The target is a GerMN domain-containing protein from Sphingobacteriaceae: MRAKKSFTRIIIITMMSFLIFACRNEQENKANRTSSDTVDTAKTISSASKTLTLPFIAVVDSNTTRIELQANPQKSKVPLNKEELAEALNIKYPEIKLELGKTSHDTLLVNIPNATFLTQQMGTTGALTYLAEATYAFTDLANIKVVNFVFKEGDHAVPGPYTRKSFNTKNI

Our starting design is a 78-residue helical minibinder: QNGLEPLNEKSYKKLKDLYEFLFKKYNDPENPHFRLTKKFLRRIDKKLEGGKKFEDLSEEFKEDFQFFQKALLDIENQ

The predicted pose of the binder on its target:
Amino acid sequence: MRAKKSFTRIIIITMMSFLIFACRNEQENKANRTSSDTVDTAKTISSASKTLTLPFIAVVDSNTTRIELQANPQKSKVPLNKEELAEALNIKYPEIKLELGKTSHDTLLVNIPNATFLTQQMGTTGALTYLAEATYAFTDLANIKVVNFVFKEGDHAVPGPYTRKSFNTKNI
Amino acid sequence: QNGLEPLNEKSYKKLKDLYEFLFKKYNDPENPHFRLTKKFLRRIDKKLEGGKKFEDLSEEFKEDFQFFQKALLDIENQ
Repeated sequence: MRAKKSFTRIIIITMMSFLIFACRNEQENKANRTSSDTVDTAKTISSASKTLTLPFIAVVDSNTTRIELQANPQKSKVPLNKEELAEALNIKYPEIKLELGKTSHDTLLVNIPNATFLTQQMGTTGALTYLAEATYAFTDLANIKVVNFVFKEGDHAVPGPYTRKSFNTKNI
Repeated sequence: QNGLEPLNEKSYKKLKDLYEFLFKKYNDPENPHFRLTKKFLRRIDKKLEGGKKFEDLSEEFKEDFQFFQKALLDIENQ
């Protein structure tokens, strides 16, 4: 294998907000007790019980403009599906709303009906960061290798198919 | 490297020449760095044809110029 150089991890450190909860000493009988409140919780609100966090963070190197994708140490512990990934993107980038289209072969269509924030307001670095994080999020799904973005082209972003290789300039 | 230069007529022509050289060398029209650089060059050309001078271009143009200089110099140095 490769080297392992993985690390990258810079601990985000400070997780400041960690913890707390402290208290949990309880019961250790975990056998089958996990159904304690399946009653009042409607299935439609599962987003409150699940952390919708992107699996990757993009960082643009200020000297070379290379985009480095890093695993997000705060990512959801449970795998997200494509609709949950789209919601996670909208939570991080509230001004950009996605509409998921069909998957054909290994390509997911992603429509951005109003791309003005992406193409005109985030700047070039911001737009590349968004597209990189979105591409890596959707291609984290087993059957998706290409994300085809459909939106009106603007100054800082161009539509079309993106893969993980789109953001790795060392492979040119 | 011949480093990062502020945006002016001379440095703009250097960036344009470097873009054309690298685009022909790599022939990768779908690469976002090439597509965005081409679009940026056209935005500047349009402003100049409309009578603007380089010193009158907004700070966004100056920031993008630095970005594309870095991007193309990095590609050249691979």

At the site, the binder's second helix lies along the target loop from Glu153 to Pro159 and reaches Leu128. Its third helix meets target Thr124 and the stretch from Ser62 to Arg66. From here on, residues numbered above 100 are the target's, and the others are the binder's unless I say otherwise. Every structure and verdict comes from computation, with no affinity measured.

We begin with lysine in place of Arg43, a second-helix residue that rests against target Asp155 and forms a salt bridge with it. Predicted binding is reduced. Lysine keeps the bridge but loses the packing, and the binder shifts, suggesting that charge alone is not enough.

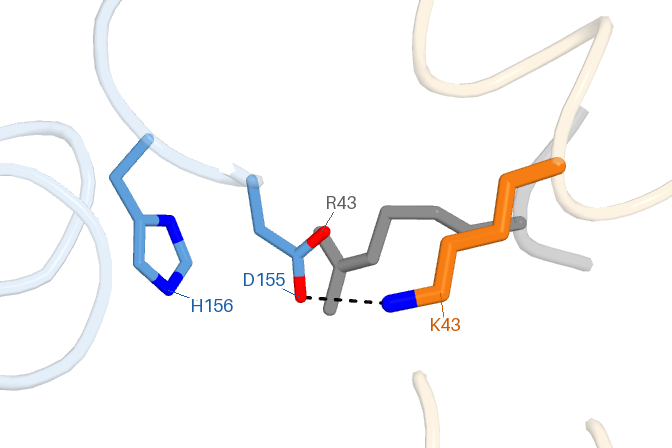
Lysine (orange) in place of Arg43 (gray), with target Asp155 and His156 in blue. Dashes in these pictures mark polar contacts in a single prediction; the text counts only contacts that most of the models share.

Next comes alanine in place of Arg43, again opposite Asp155. The modelled interface deteriorates sharply. Alanine makes no lasting contact, presumably because a methyl group offers neither reach nor charge.

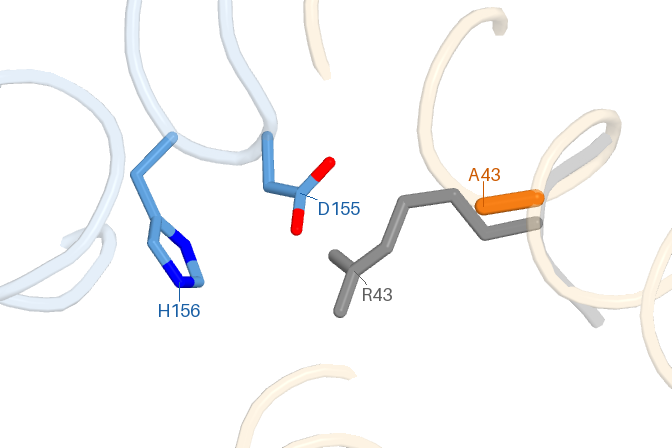
Alanine in place of Arg43, near target Asp155 and His156.

What about serine in place of Arg43, facing the same aspartate? This design is far inferior by the score. Serine also fails to engage the target, so a short polar group seems no substitute for the salt bridge.

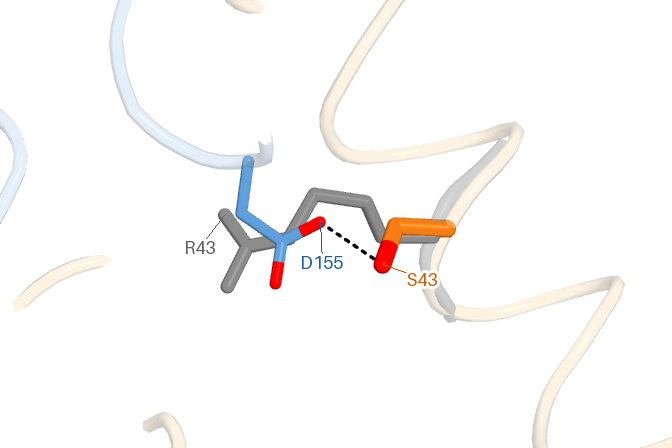
Serine in place of Arg43, with target Asp155.

Now we pair phenylalanine in place of Tyr26, which touches Ile172 from the first helix, with arginine in place of Leu36, which nestles against Leu128, His156 and Ala157 from the second. Predicted binding is greatly reduced. Phenylalanine still meets Ile172, while arginine retains only Leu128. Burying a charge there may be costly.

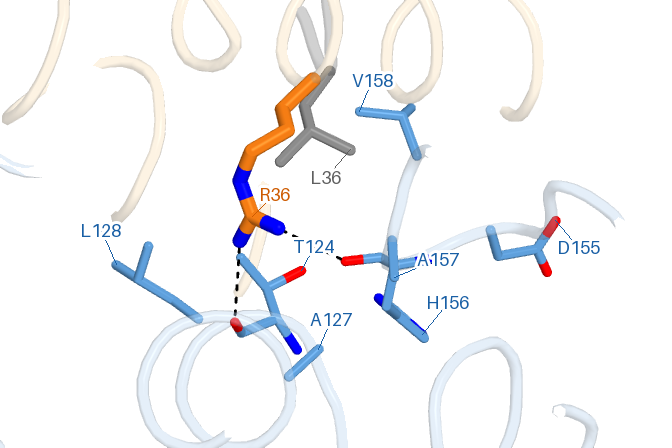
Arginine in place of Leu36, among target Leu128, His156 and Ala157.

Take phenylalanine in place of Tyr26 alone, beside Ile172. Predicted binding is essentially unchanged. The contact survives, so the hydroxyl looks dispensable and Arg36 probably caused the previous loss. The starting design remains the running best.

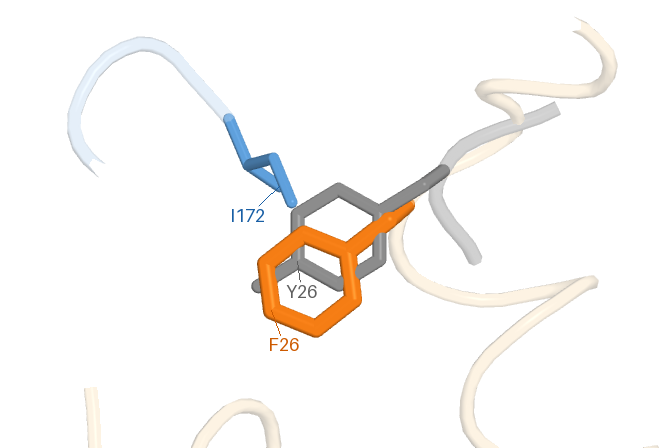
Phenylalanine in place of Tyr26, beside target Ile172.

On the third helix, we have lysine in place of Asp74, which touches target Thr64 and forms a salt bridge with target Arg66. This is predicted to diminish binding severely. Lysine only grazes those residues, plausibly because two positive charges now face each other.

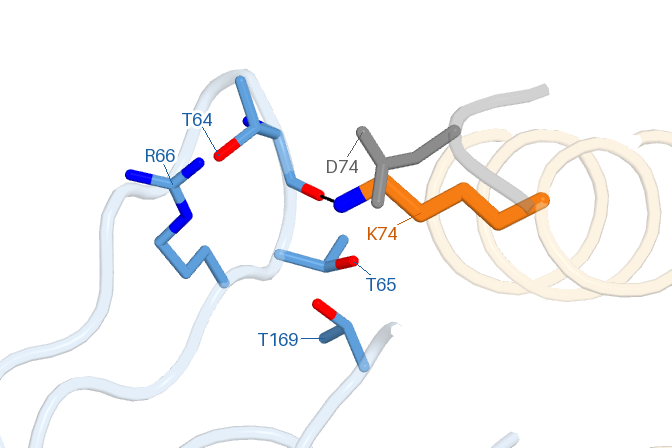
Lysine in place of Asp74, near target Thr64 and Arg66.

The next design puts lysine in place of Asp64, a third-helix residue hydrogen-bonded to Thr124. By the model, it is far less likely to bind. No reliable binding arrangement emerges, so we can only suspect that a long, positive side chain fits poorly here.

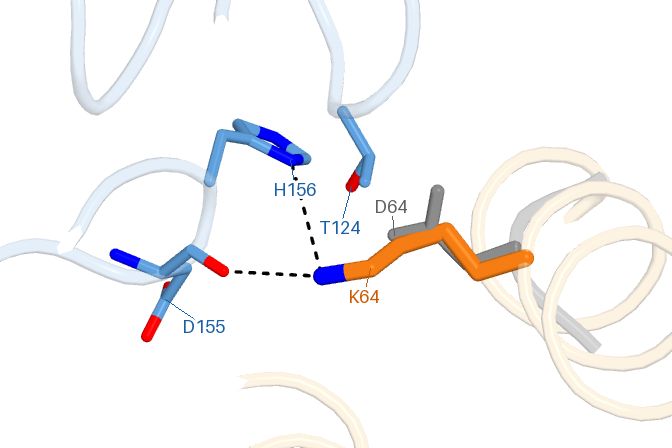
Lysine in place of Asp64, with target Thr124, Asp155 and His156.

Consider proline in place of Phe67, whose ring lies against target Thr65, Thr124 and Leu128. The modelled interface deteriorates greatly. Proline holds none of these contacts, and Asp64 loses its hydrogen bond. Besides removing the ring, the substitution may distort the third helix.

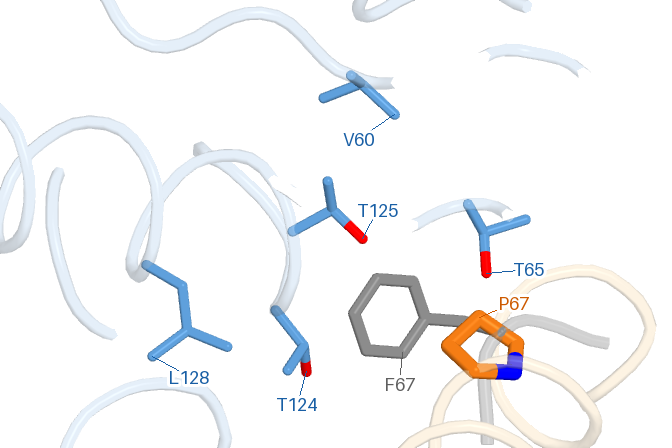
Proline in place of Phe67, near target Thr65, Thr124 and Leu128.

Back on the second helix, glutamate in place of Arg35 accompanies phenylalanine in place of Leu36. The arginine touches Val158 and hydrogen-bonds to the Pro159 backbone, while the leucine sits between Leu128 and the loop. The pair is far inferior by the score. Glutamate merely brushes Val158, phenylalanine meets Leu128 and Val158, and the binder moves. The lost bond, the added bulk or both could be responsible.

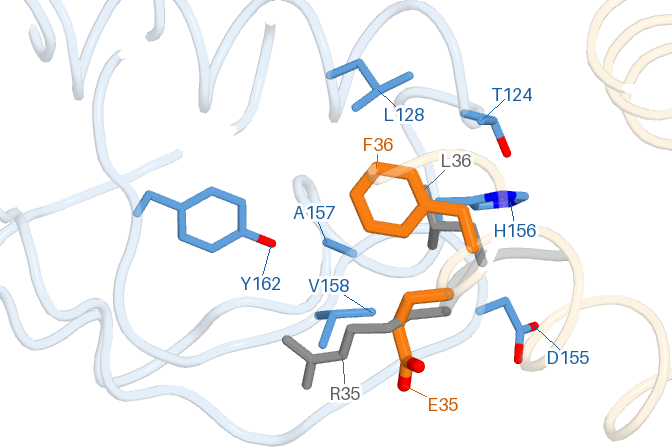
Glutamate in place of Arg35 and phenylalanine in place of Leu36, near target Leu128 and Val158.

Then we have serine in place of Phe67, the ring against target Thr65, Thr124 and Leu128. Predicted binding is reduced, though less than with proline. Serine scarcely reaches target Thr65 and Thr125, which suggests this patch wants a large nonpolar partner.

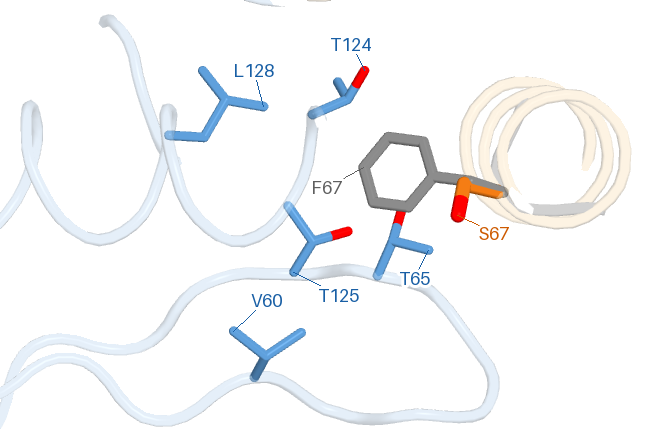
Serine in place of Phe67, near target Thr65, Thr125 and Leu128.

In the binder's opening loop comes isoleucine in place of Asn2, which has no stable target contact. The modelled interface improves, and this becomes the running best. Isoleucine makes no contact either, though His156 trades Glu60 for Asp64 as its hydrogen-bond partner. The contacts do not clearly explain the gain.

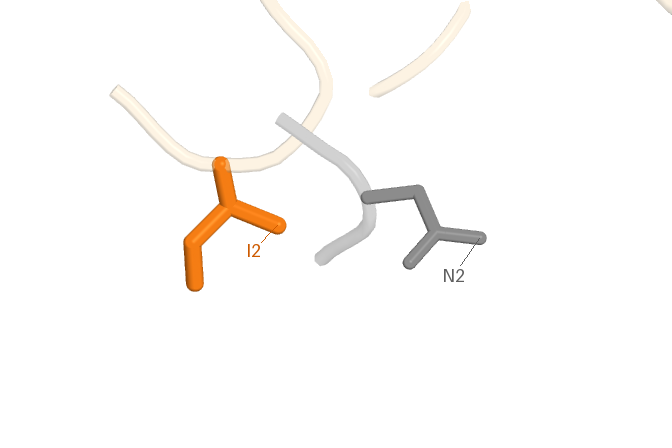
Isoleucine in place of Asn2, with no target residue close enough to draw.

Onto that go arginine in place of Lys39 and leucine in place of Asp64. The lysine lies along Glu153 to Asp155, pairing with Glu153, and the aspartate hydrogen-bonds to Thr124 and His156. Predicted binding is about the same, so neither is kept. Arginine bridges both target acids, while leucine swaps hydrogen bonds for packing against Asp155 and His156. Gains and losses may cancel.

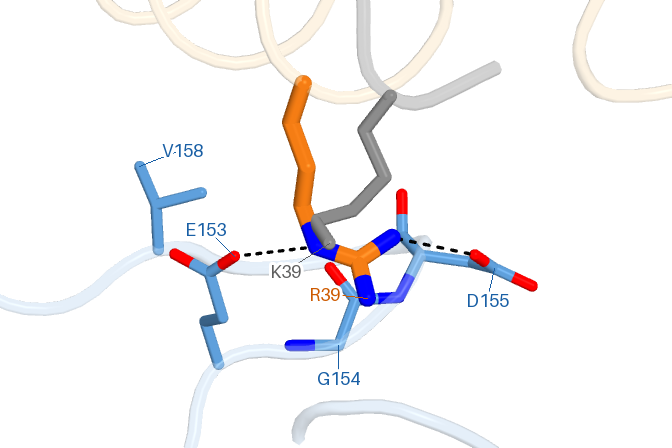
Arginine in place of Lys39, beside target Glu153, Gly154 and Asp155.

At the binder's tail we put aspartate in place of Gln78, which currently leans on Lys170. This design is less likely to bind, by the model. Aspartate forms a salt bridge with target Arg66, but the Lys170 contact goes and Ile75 leaves Ile172. The lost packing may outweigh the new bridge.

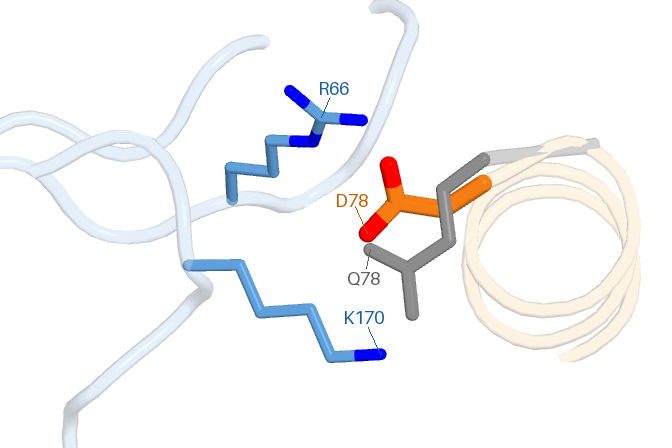
Aspartate in place of Gln78, with target Arg66 and Lys170.

Now take tyrosine in place of His33, a second-helix residue touching Thr169. This is predicted to boost binding, and it joins the running best. Tyrosine keeps Thr169, adds Leu128 and Phe167, and hydrogen-bonds to the Phe167 backbone. The larger ring probably fills hydrophobic space that histidine leaves open.

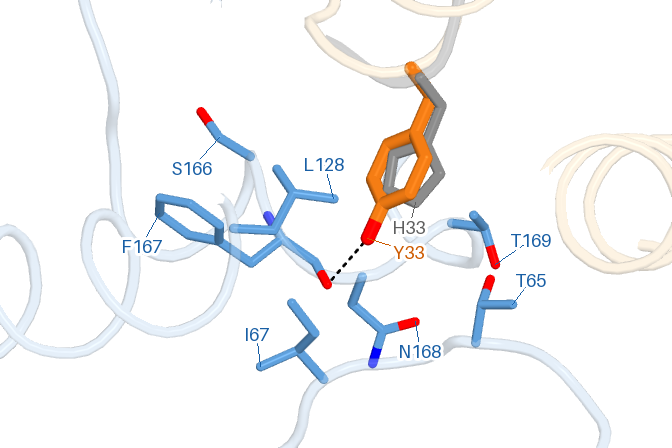
Tyrosine in place of His33, among target Leu128, Phe167 and Thr169.

The following design has glutamine in place of Leu36 and leucine in place of Asp74. Leu36 touches Leu128 and His156 to Val158, while Asp74 engages target Thr64, Arg66 and Thr169. Predicted binding falls steeply. Glutamine keeps Leu128 and bonds to the His156 backbone, and leucine touches target Arg66 without a salt bridge. Lost nonpolar packing and lost charge pairing could both contribute.

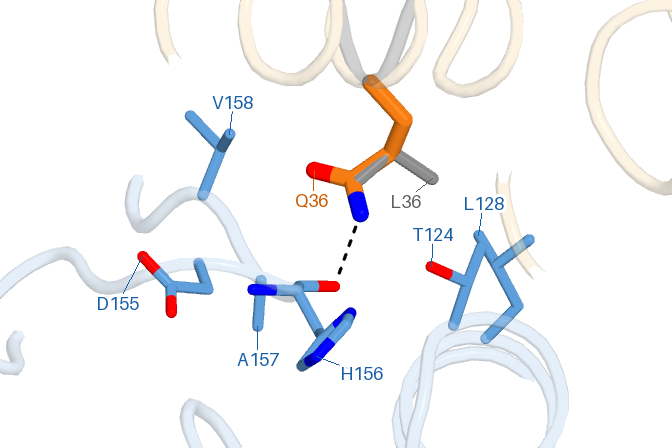
Glutamine in place of Leu36, near target Leu128 and His156.

Next, isoleucine in place of Tyr26, beside Ile172, comes with arginine in place of Lys70, which bonds to the backbone of target Ser62 and touches target Asn63 and Thr65. The modelled interface deteriorates. Isoleucine retains Ile172, arginine bonds to the target's Asn63 backbone instead, and Asp74 loses its packing. Arginine may disturb its neighbour, but we cannot separate the two substitutions.

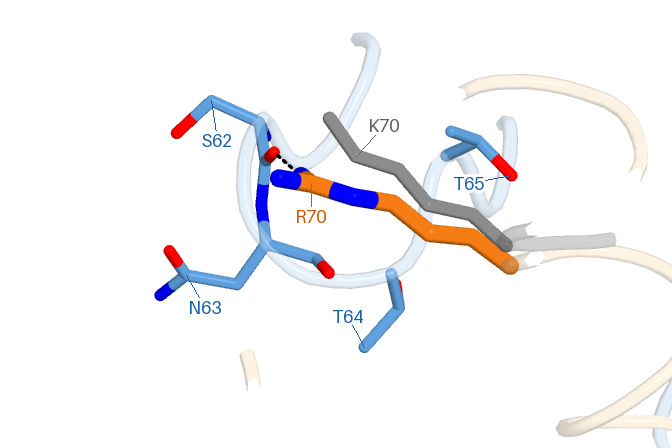
Arginine in place of Lys70, along target Ser62 to Thr65.

Here is valine in place of Pro32, which touches Tyr162 and Ser166, together with valine in place of Lys39, the salt-bridge partner of Glu153. Predicted binding is improved, and both enter the running best. Val32 settles against Leu128, Ser166 and Phe167, with a backbone-to-backbone hydrogen bond to Ser166, while Val39 only skims the acidic loop. Tyr33 turns from Phe167 to the backbone of target Thr65 and Ile67. Valine's backbone NH, which proline lacks, might help, although neither substitution is tested alone.

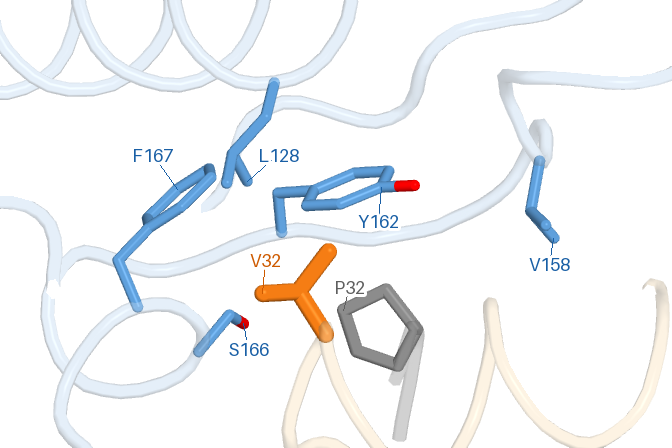
Valine in place of Pro32, near target Leu128, Ser166 and Phe167.

We turn to asparagine in place of Asp64, still hydrogen-bonded to Thr124 and His156. The design is about level by the score, so aspartate stays. Asparagine keeps the Thr124 bond and rests against His156, suggesting that negative charge is not essential here.

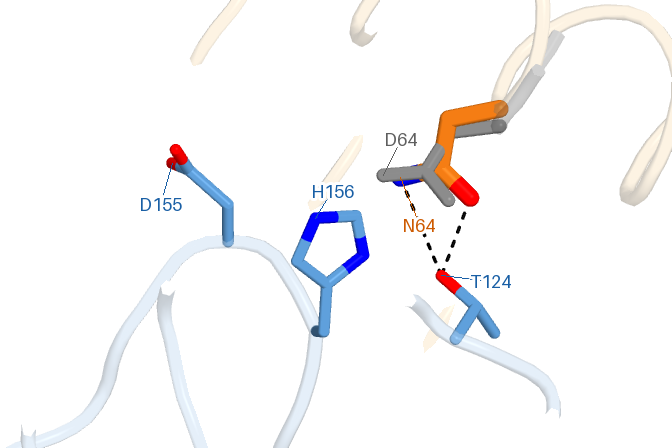
Asparagine in place of Asp64, beside target Thr124 and His156.

The overall best carries Ile2, Val32, Tyr33 and Val39. Its interface is confidently modelled, and it is far superior to the start by the score: QIGLEPLNEKSYKKLKDLYEFLFKKYNDPENVYFRLTKVFLRRIDKKLEGGKKFEDLSEEFKEDFQFFQKALLDIENQ

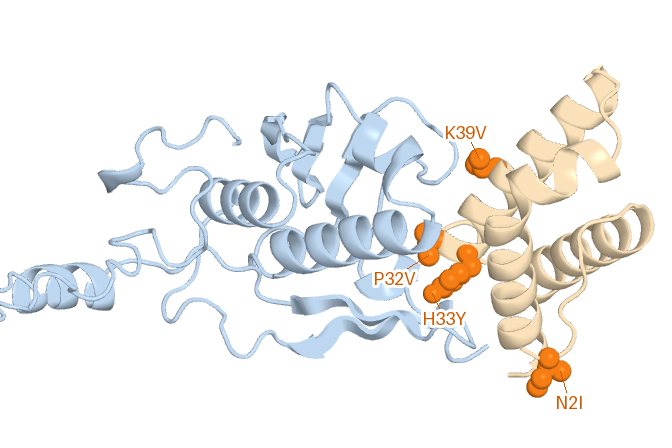
The final complex, with the target pale blue, the binder pale orange and the substituted side chains as orange spheres.

So what does this target want? The predictions favor two charge pairs: Arg43 with target Asp155, and Asp74 with target Arg66. They favor a large nonpolar side chain at 67, against target Thr65 and Thr124, and tyrosine at 33 near Leu128, joined by valine at 32, which is tested only alongside Val39. Arg35 and Lys70 supply hydrogen bonds to the target's backbone. Leu36 is worth keeping, since every design replacing it scores far lower, although each carries another substitution.

There is some latitude, with phenylalanine tolerated at 26, asparagine at 64, and no need for a salt bridge from 39 when Val32 is present. The predictions disfavor shortening Arg43, lysine at 64 or 74, proline or serine at 67, and aspartate at 78, where a new salt bridge comes at the expense of packing.